# Shaping a nanobody against SlmA

The starting design was a 113-residue nanobody, modelled against the helical surface of SlmA, a bacterial nucleoid occlusion factor.

Target: MNDAVQSSRSELKQSRRQAILEALAVQLEQHPGERITTAKLAASLGVSEAALYRHFPSKARMFEGLIEFAEDTVFGLIRKIVDEDDNALSRCEKIMALLMGFSAKNPGISSILVGVALTGETERLRQRVSQFFDRLETQFRQILRERELTLTEAGGRPVNETASLLVAVLEGHIQQFVRSGYRQSPLQGWDAKWQLISGMLRSYA

Starting nanobody: QVQLVESGGGLVQPGRSLRLSCAASGYDSVFFSMAWYRQAPGKQRELVASITFFGTANYADSVKGRFTISRDNGKNTVYLQMNSLKPEDTAVYYCNVEDDDYWGQGTQVTVSS

Predicted structure:
């Protein structure tokens, strides 16, 4: 990866886009319940609104960019978890902890993921968030299906329902975090909660 | 708990380049600002470059324009591209998670004829 000239132009464009996304995330965290305007966002960066629009043609695209940034990060790390751990329940535990930890460190993005920051925004953004969680549910289904193929006893385990439940638990913890004004960590009591969940999953056969 | 492993150091001639890598374990470390520091013999550690989770970079004046910090959040890895190396860049380079004061073991960079 030694295309230094092409990398420099790409890094500059990426840096500008990432700075805009960072400013959006900060505004959402620092000003909960406030409508984000492109004028306020531009002011926080010391640039014109036209400078924002050179990188994102609309506020909706800025929100989508932030969701995509979060998605790329999270699913890159999920791939590492899957590559480095071959135990299905351990993979699920680590993925759950990753999402809750990500959310705890990114309150602004968390408010997008639970829909609170999307009030008054286009329906397309809620659909984009739905796609994020659908992808996550698919990841849990894949892990749990592989477990079923490796077990010697046909368990009849409800793979789809289990994956759906894990996503619901994640969404619930993120909602509690946002609803509490970021005071209730999504990771609160997680080790004990995972012992309960995994105990039920192990006994189901 | 975060573990940091630096790599990419070595002996190079002045004017050449090196690329350092810092692989972090503990997946929540990606959500923090990351930094490269260096320590020459007999000197205190000094900040070289830092980068936020979103990719906003800052540089020490002594390396601005020659060094580039970057990160790949999906790989939980931070890089330092060091171009136009000078003998005064000779140091042990350390990776750091700024919020939690975690440090790697360091990688030696030696720039000499």
């Amino acid at each position: 990866m030694n295309d230094a000239v092409q990398s420099s132009r790409s890094e500059l464009k990426q840096s500008r886009r990432q700075a805009i996304l960072e400013a959006l995330a900060v505004q959402l965290e620092q000003h909960p319940g406030e409508r984000i305007t492109t004028a306020k966002l531009a002011a926080s960066l010391g640039v014109s609104e036209a400078a924002l629009y050179r990188h994102f043609p609309s506020k909706a695209r800025m929100f989508e960019g932030l969701i995509e940034f979060a998605e790329d990060t999270v699913f890159g790390l999920i791939r590492k978890i899957v590559d480095e751990d071959d135990n299905a329940l351990s993979r699920c535990e680590k993925i759950m902890a990753l999402l809750m930890g990500f959310s705890a460190k990114n309150p602004g993005i968390s408010s997008i993921l639970v829909g609170v920051a999307l009030t008054g925004e286009t329906e397309r953004l809620r659909q984009r968030v739905s796609q994020f969680f659908d992808r996550l549910e698919t990841q849990f289904r894949q892990i749990l299906r592989e477990r079923e193929l490796t077990l010697t006893e046909a368990g009849g385990r409800p793979v789809n329902e289990t994956a759906s439940l894990l996503v619901a638990v994640l969404e619930g913890h993120i909602q509690q975090f946002v609803r509490s004004g970021y005071r209730q960590s999504p990771l609160q009591g997680w080790d004990a909660k995972w012992q309960l969940i995994s105990g039920m999953l192990r006994s189901y056969a | 708990q975060v573990q940091l492993v630096e790599s990419g150091g070595g002996l190079v001639q002045p004017g050449r380049s090196l690329r350092l890598s810092c692989a972090a374990s503990g997946y929540d470390s990606v959500f923090f600002s990351m930094a490269w520091y260096r320590q020459a013999p007999g000197k205190q550690r000094e900040l070289v470059a830092s980068i936020t989770f979103f990719g906003t970079a800052n540089y020490a004046d002594s390396v601005k324009g020659r060094f580039t910090i970057s990160r790949d959040n999906g790989k939980n890895t931070v890089y330092l591209q060091m171009n136009s190396l000078k003998p005064e860049d000779t140091a042990v380079y350390y990776c750091n998670v700024e919020d939690d004061d975690y440090w790697g073991q360091g990688t030696q960079v030696t720039v000499s004829s």

All structures and verdicts here came from computation, not from binding measurements. Numbering runs sequentially along each chain, not by an antibody scheme.

In CDR1, the binder's Tyr27 lay against SlmA's Lys80 and Ile81 and hydrogen-bonded to its Glu84, while binder Phe31 covered the target's Leu77, Leu98, Gly101, Phe102 and Lys105. In CDR2, Phe53 met SlmA's Phe69, Thr73, Phe102 and Asn106, and Phe54 sat among its Leu21, Glu22, Ala25, Leu66, Phe69 and Ile109. The binder's Thr52 and Thr56 both hydrogen-bonded to target Glu22.

Each mutant was compared with its parent, the best design up to that point.

## 1. Tyr27→Phe/Gly55→Leu

When it came to Tyr27→Phe/Gly55→Leu, predicted binding got worse. Without its hydroxyl, binder residue 27 lost the hydrogen bond to SlmA's Glu84 and moved to target Ala97 and Leu98. The new leucine reached the target's Gln18 and Phe69, but binder Phe53 left target Asn106. Either mutation could have been responsible, and the parent stayed.

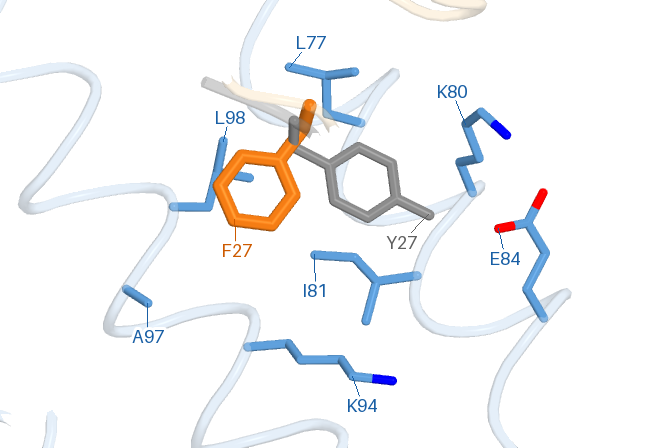
Tyr27→Phe near SlmA's Lys80, Glu84, Ala97 and Leu98, with the old side chain gray, the new one orange and target residues blue. The close-ups each come from a single predicted structure, whose polar contacts are dashed; the description keeps to bonds found in a majority of the models.

## 2. Tyr27→Val/Phe54→Leu

Tyr27→Val/Phe54→Leu appeared severely detrimental to predicted binding and was dropped. The mutant could not be placed reliably on SlmA, so its contacts were unknown. Both loops had traded a well-packed ring for a smaller side chain, which plausibly cost buried surface.

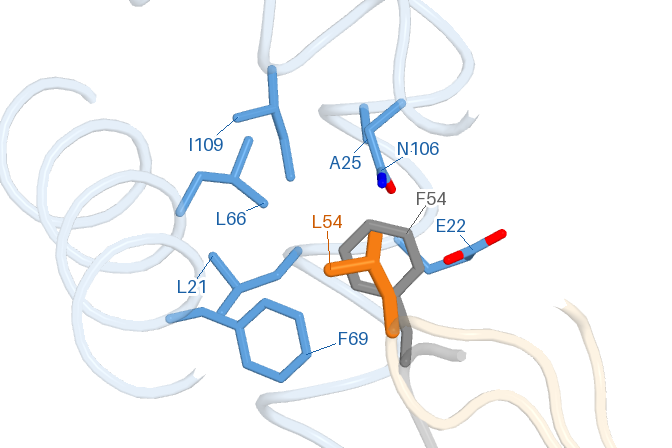
Phe54→Leu among SlmA's Leu21, Ala25, Leu66, Phe69 and Ile109.

## 3. Tyr27→His/Phe31→Leu

The thing to know about Tyr27→His/Phe31→Leu is that it left the modelled interaction about the same. The histidine touched SlmA's Lys94 instead of Lys80, Ile81 and Glu84, and the leucine held no lasting contact. New packing, of binder Val30 on target Phe102 and binder Asn76 on target Leu77, may have compensated. The parent was retained.

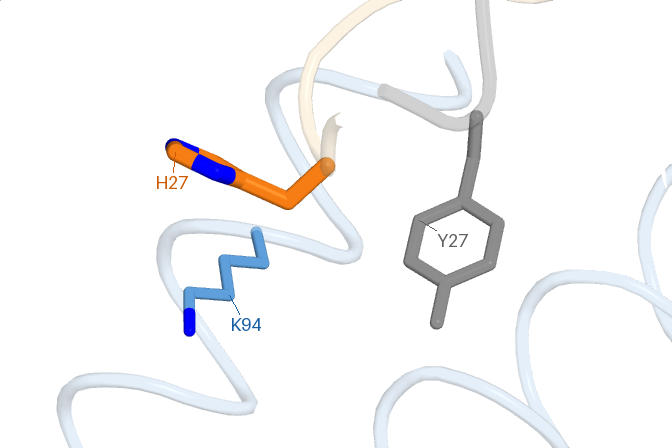
Tyr27→His beside SlmA's Lys94, with the old binder laid onto the new pose.

## 4. Gly26→Ile/Thr56→Val

Relative to the parent, Gly26→Ile/Thr56→Val strengthened the predicted association, and this mutant became the new parent. Valine, shaped like threonine but nonpolar, gave up the hydrogen bond to SlmA's Glu22 and packed against its Gln18, Ala19 and Glu22. Binder Ile26 made no consistent contact yet. The valine offered the more visible explanation, but neither mutation was tested alone.

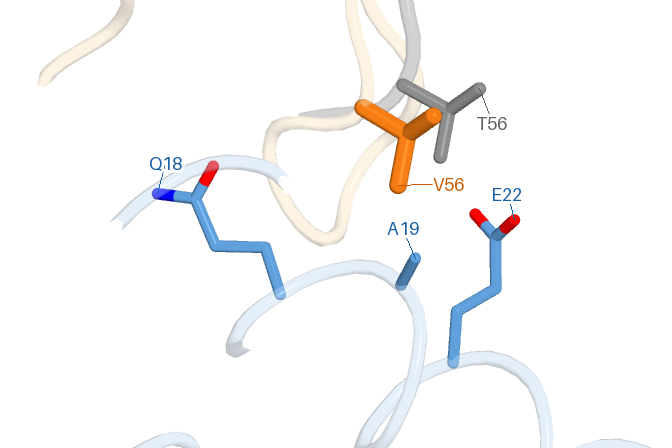
Thr56→Val against SlmA's Gln18, Ala19 and Glu22.

## 5. Tyr27→Phe/Phe53→Tyr/Phe54→Glu/Val56→Pro

With Tyr27→Phe/Phe53→Tyr/Phe54→Glu/Val56→Pro, predicted binding got much worse, and the mutant was discarded. No dependable pose emerged. A carboxylate at binder position 54 would have faced a largely nonpolar pocket bordered by SlmA's acidic Glu22, a likely mismatch, though the other mutations could also have hurt.

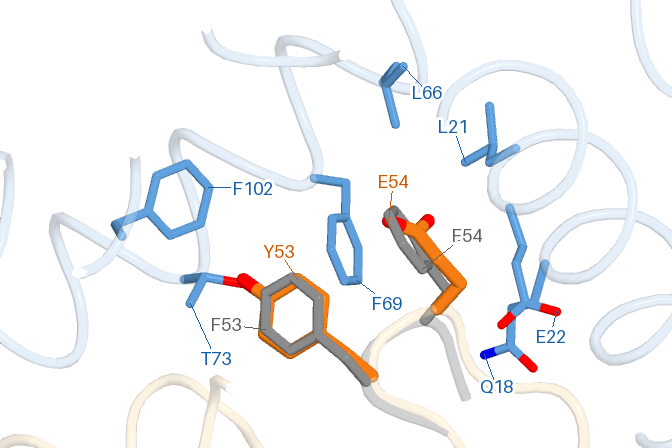
Phe54→Glu and Phe53→Tyr near SlmA's Glu22, Leu66, Phe69 and Phe102, laid onto the parent's pose.

## 6. Phe31→Trp/Phe32→Tyr/Phe54→Asp/Gly55→Phe

Phe31→Trp/Phe32→Tyr/Phe54→Asp/Gly55→Phe appeared highly detrimental in the prediction and was rejected. The binder's placement was again uncertain. An acid had once more replaced the ring at position 54, while the other three positions all gained bulk, so charge and crowding could not be told apart.

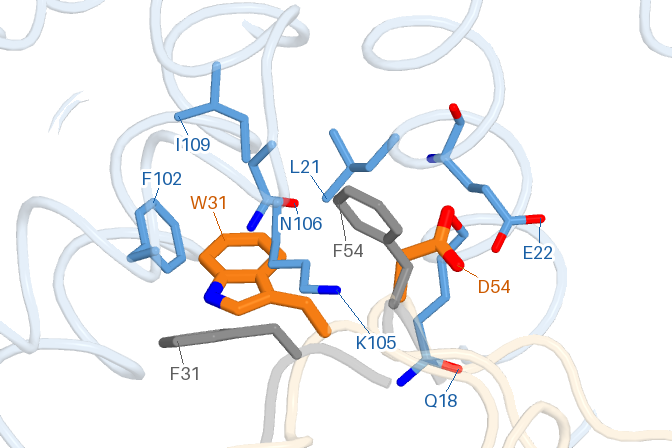
Phe31→Trp and Phe54→Asp near SlmA's Glu22, Phe102, Lys105 and Ile109, laid onto the parent's pose.

## 7. Val56→Phe

The thing to know about Val56→Phe is that it greatly weakened the modelled interaction. Valine had fitted against SlmA's Gln18, Ala19 and Glu22, whereas the ring kept only Ala19. This stretch of helix apparently suited a compact side chain better than a larger hydrophobic one. Valine stayed.

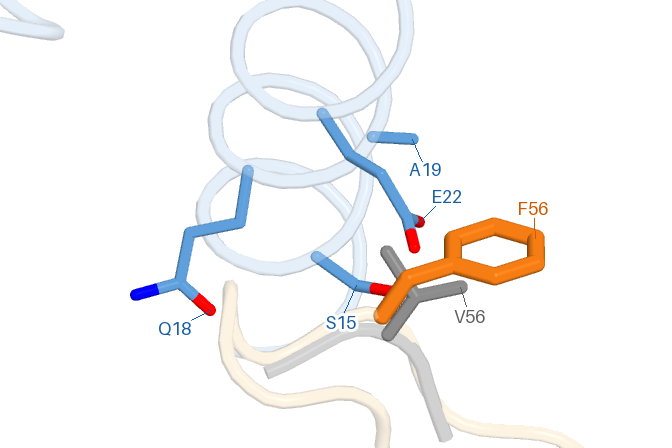
Val56→Phe beside SlmA's Ser15, Gln18, Ala19 and Glu22.

## 8. Phe54→Gln

Relative to the parent, Phe54→Gln sharply weakened the predicted association. This mutation alone left the binder without a credible pose. A neutral, flexible amide presumably could not replace the ring's packing against SlmA's Ala25, Leu66, Phe69 and Ile109, so the trouble at this position seemed to go beyond charge. Phenylalanine was kept.

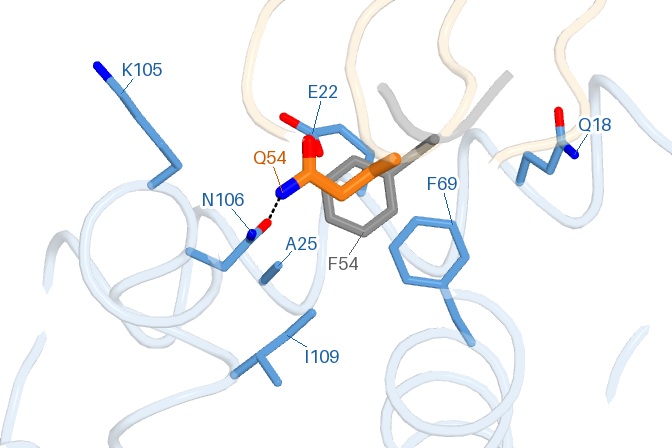
Phe54→Gln near SlmA's Glu22, Ala25, Phe69 and Ile109.

## 9. Thr52→Tyr

When it came to Thr52→Tyr, computed binding got worse. Threonine had both packed on and hydrogen-bonded to SlmA's Glu22, which tyrosine only grazed. CDR1 gained a few contacts, but its Phe31 lost target Leu77, Phe102 and Lys105. The longer side chain seemed to misplace its hydroxyl and unsettle the wider fit, and threonine remained.

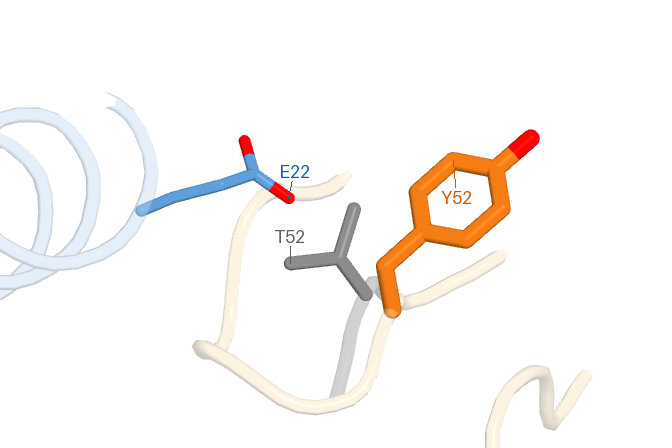
Thr52→Tyr beside SlmA's Glu22.

## 10. Ser29→Pro/Phe31→Tyr/Asp99→Glu/Asp100→Gly

Ser29→Pro/Phe31→Tyr/Asp99→Glu/Asp100→Gly appeared beneficial to predicted binding, and all four were carried forward. Proline packed on SlmA's Leu77, where serine had made no stable contact, and may have stiffened CDR1. Tyrosine kept target Phe102 and Lys105 but released Leu77 and Leu98, and binder Phe53 lost target Asn106. The two CDR3 residues stayed clear of the target. No single mutation could be credited.

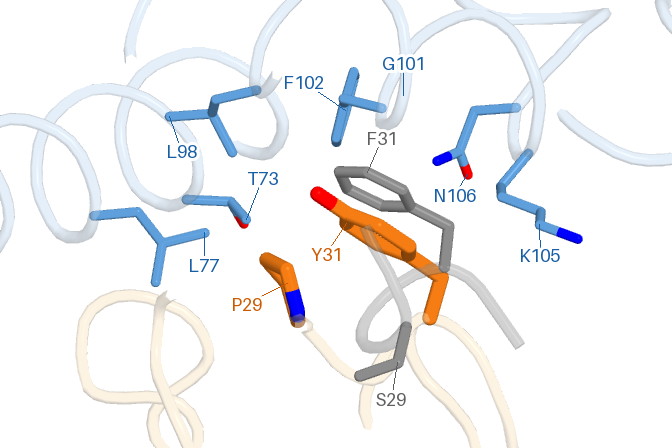
Phe31→Tyr and Ser29→Pro near SlmA's Leu77, Leu98, Phe102 and Lys105.

## 11. Phe32→Ser

The thing to know about Phe32→Ser is that it strengthened the modelled interaction, giving a new parent. The CDR1 phenylalanine had leaned on SlmA's Lys105. Serine made no lasting contact itself, but the binder's Glu99 now formed a salt bridge with that lysine. Removing the ring probably opened the way for the charged pair.

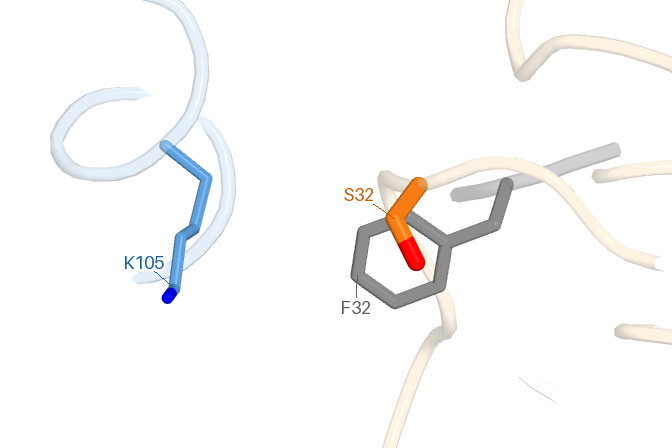
Phe32→Ser beside SlmA's Lys105.

## 12. Tyr31→Asp

Relative to the parent, Tyr31→Asp weakened the predicted association and was not kept. Aspartate still touched SlmA's Lys105 and gained a hydrogen bond to its Asn106, but lost Phe102. Binder Ile26, by now part of the interface, lost target Leu77, Lys80 and Ile81, while binder Tyr27 moved onto the last two. The new polar bond apparently did not repay the lost nonpolar packing.

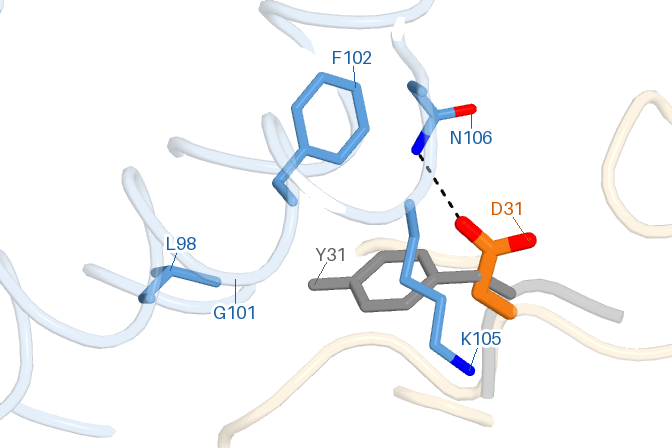
Tyr31→Asp near SlmA's Phe102, Lys105 and Asn106.

## 13. Ile26→Gly/Pro29→Ser/Tyr31→Phe/Val56→Thr

As for Ile26→Gly/Pro29→Ser/Tyr31→Phe/Val56→Thr, predicted binding got far worse, so the parent stood. All four restored starting residues. Phenylalanine recovered its broad CDR1 footprint, and threonine its hydrogen bond to SlmA's Glu22. However, the binder lost Ile26's packing on target Leu77, Lys80, Ile81 and Glu84, Pro29's on Leu77, and Val56's on the Ala19 helix. These positions mattered as a group, but their individual shares were unresolved.

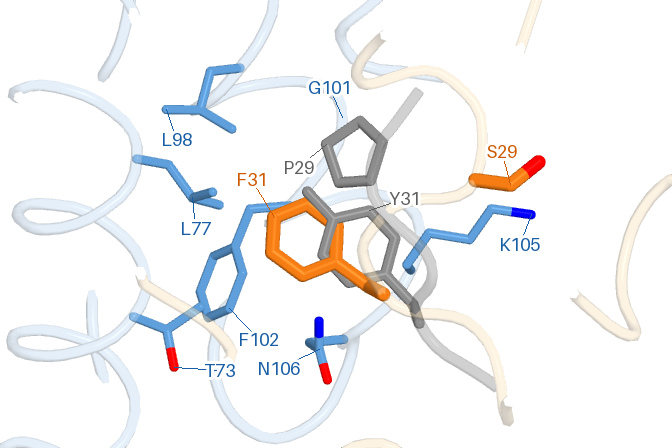
Tyr31→Phe and Pro29→Ser near SlmA's Leu77, Leu98, Phe102 and Lys105.

## 14. Tyr27→Leu/Phe53→His/Phe54→Leu/Glu99→Phe

Tyr27→Leu/Phe53→His/Phe54→Leu/Glu99→Phe appeared strongly detrimental to computed binding and was set aside. It yielded no trustworthy pose. It had replaced both CDR2 phenylalanines and removed the binder's polar partners for SlmA's Glu84 and Lys105, any of which might have contributed.

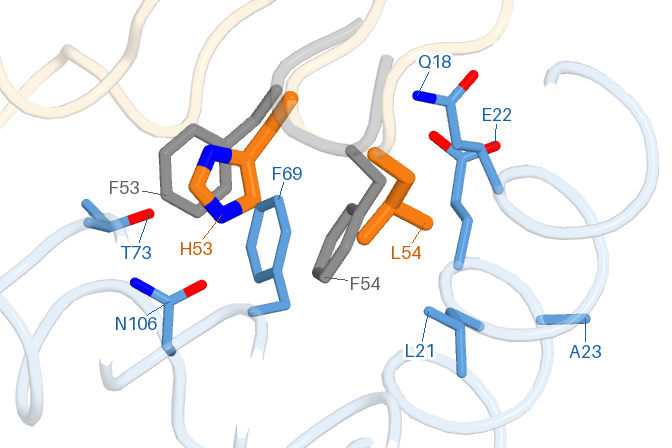
Phe54→Leu and Phe53→His near SlmA's Leu21, Glu22, Phe69 and Thr73, laid onto the parent's pose.

## 15. Glu99→Asp

The thing to know about Glu99→Asp is that it left the predicted interaction essentially unchanged. The shorter CDR3 acid kept the salt bridge to SlmA's Lys105, suggesting that charge mattered more than length. The parent kept its glutamate.

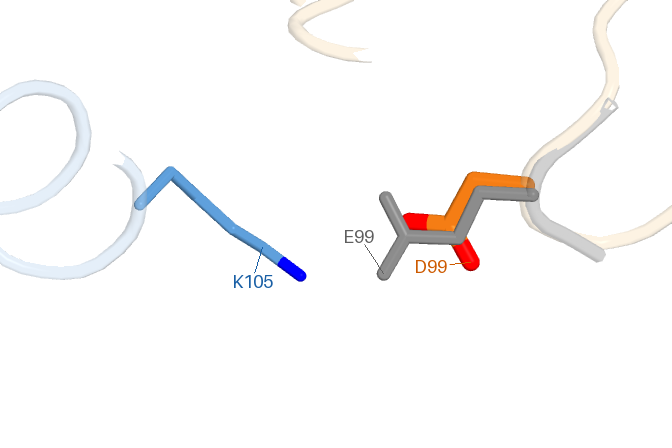
Glu99→Asp beside SlmA's Lys105.

## What SlmA wanted from a binder

The best design overall was mutant 11, carrying Gly26→Ile/Ser29→Pro/Phe31→Tyr/Phe32→Ser/Thr56→Val/Asp99→Glu/Asp100→Gly. Its interface was modelled with confidence, and its predicted binding was far better than the starting design's.

Final nanobody: QVQLVESGGGLVQPGRSLRLSCAASIYDPVYSSMAWYRQAPGKQRELVASITFFGVANYADSVKGRFTISRDNGKNTVYLQMNSLKPEDTAVYYCNVEEGDYWGQGTQVTVSS

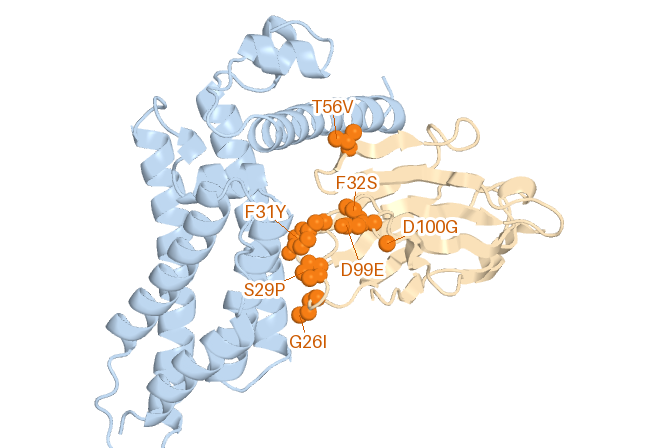
The final complex, with SlmA pale blue, the nanobody pale orange and side chains that differ from the start as orange spheres.

In CDR2, the predictions favored phenylalanine at binder position 54, in the pocket lined by SlmA's Ala25, Leu66, Phe69 and Ile109. Every mutant lacking it lost a reliable pose. Binder Phe53 covered the adjoining target Phe69, Thr73 and Phe102, though it was never changed alone. Compact residues suited the flanks, with threonine at 52 bonding to target Glu22 and valine at 56 lying against target Ala19.

In CDR1, the preferred combination put nonpolar Ile26 and Pro29 on SlmA's Leu77, Tyr27 toward its Glu84, and Tyr31 on its Phe102, although positions 27 and 31 tolerated some change. The target's Lys105 was best served by either acid at binder position 99, with a small residue at 32 apparently leaving it room.

The predictions argued against polar or smaller replacements at binder position 54, large rings at 52 or 56, aspartate at 31, and a phenylalanine at 32 that might block the salt bridge.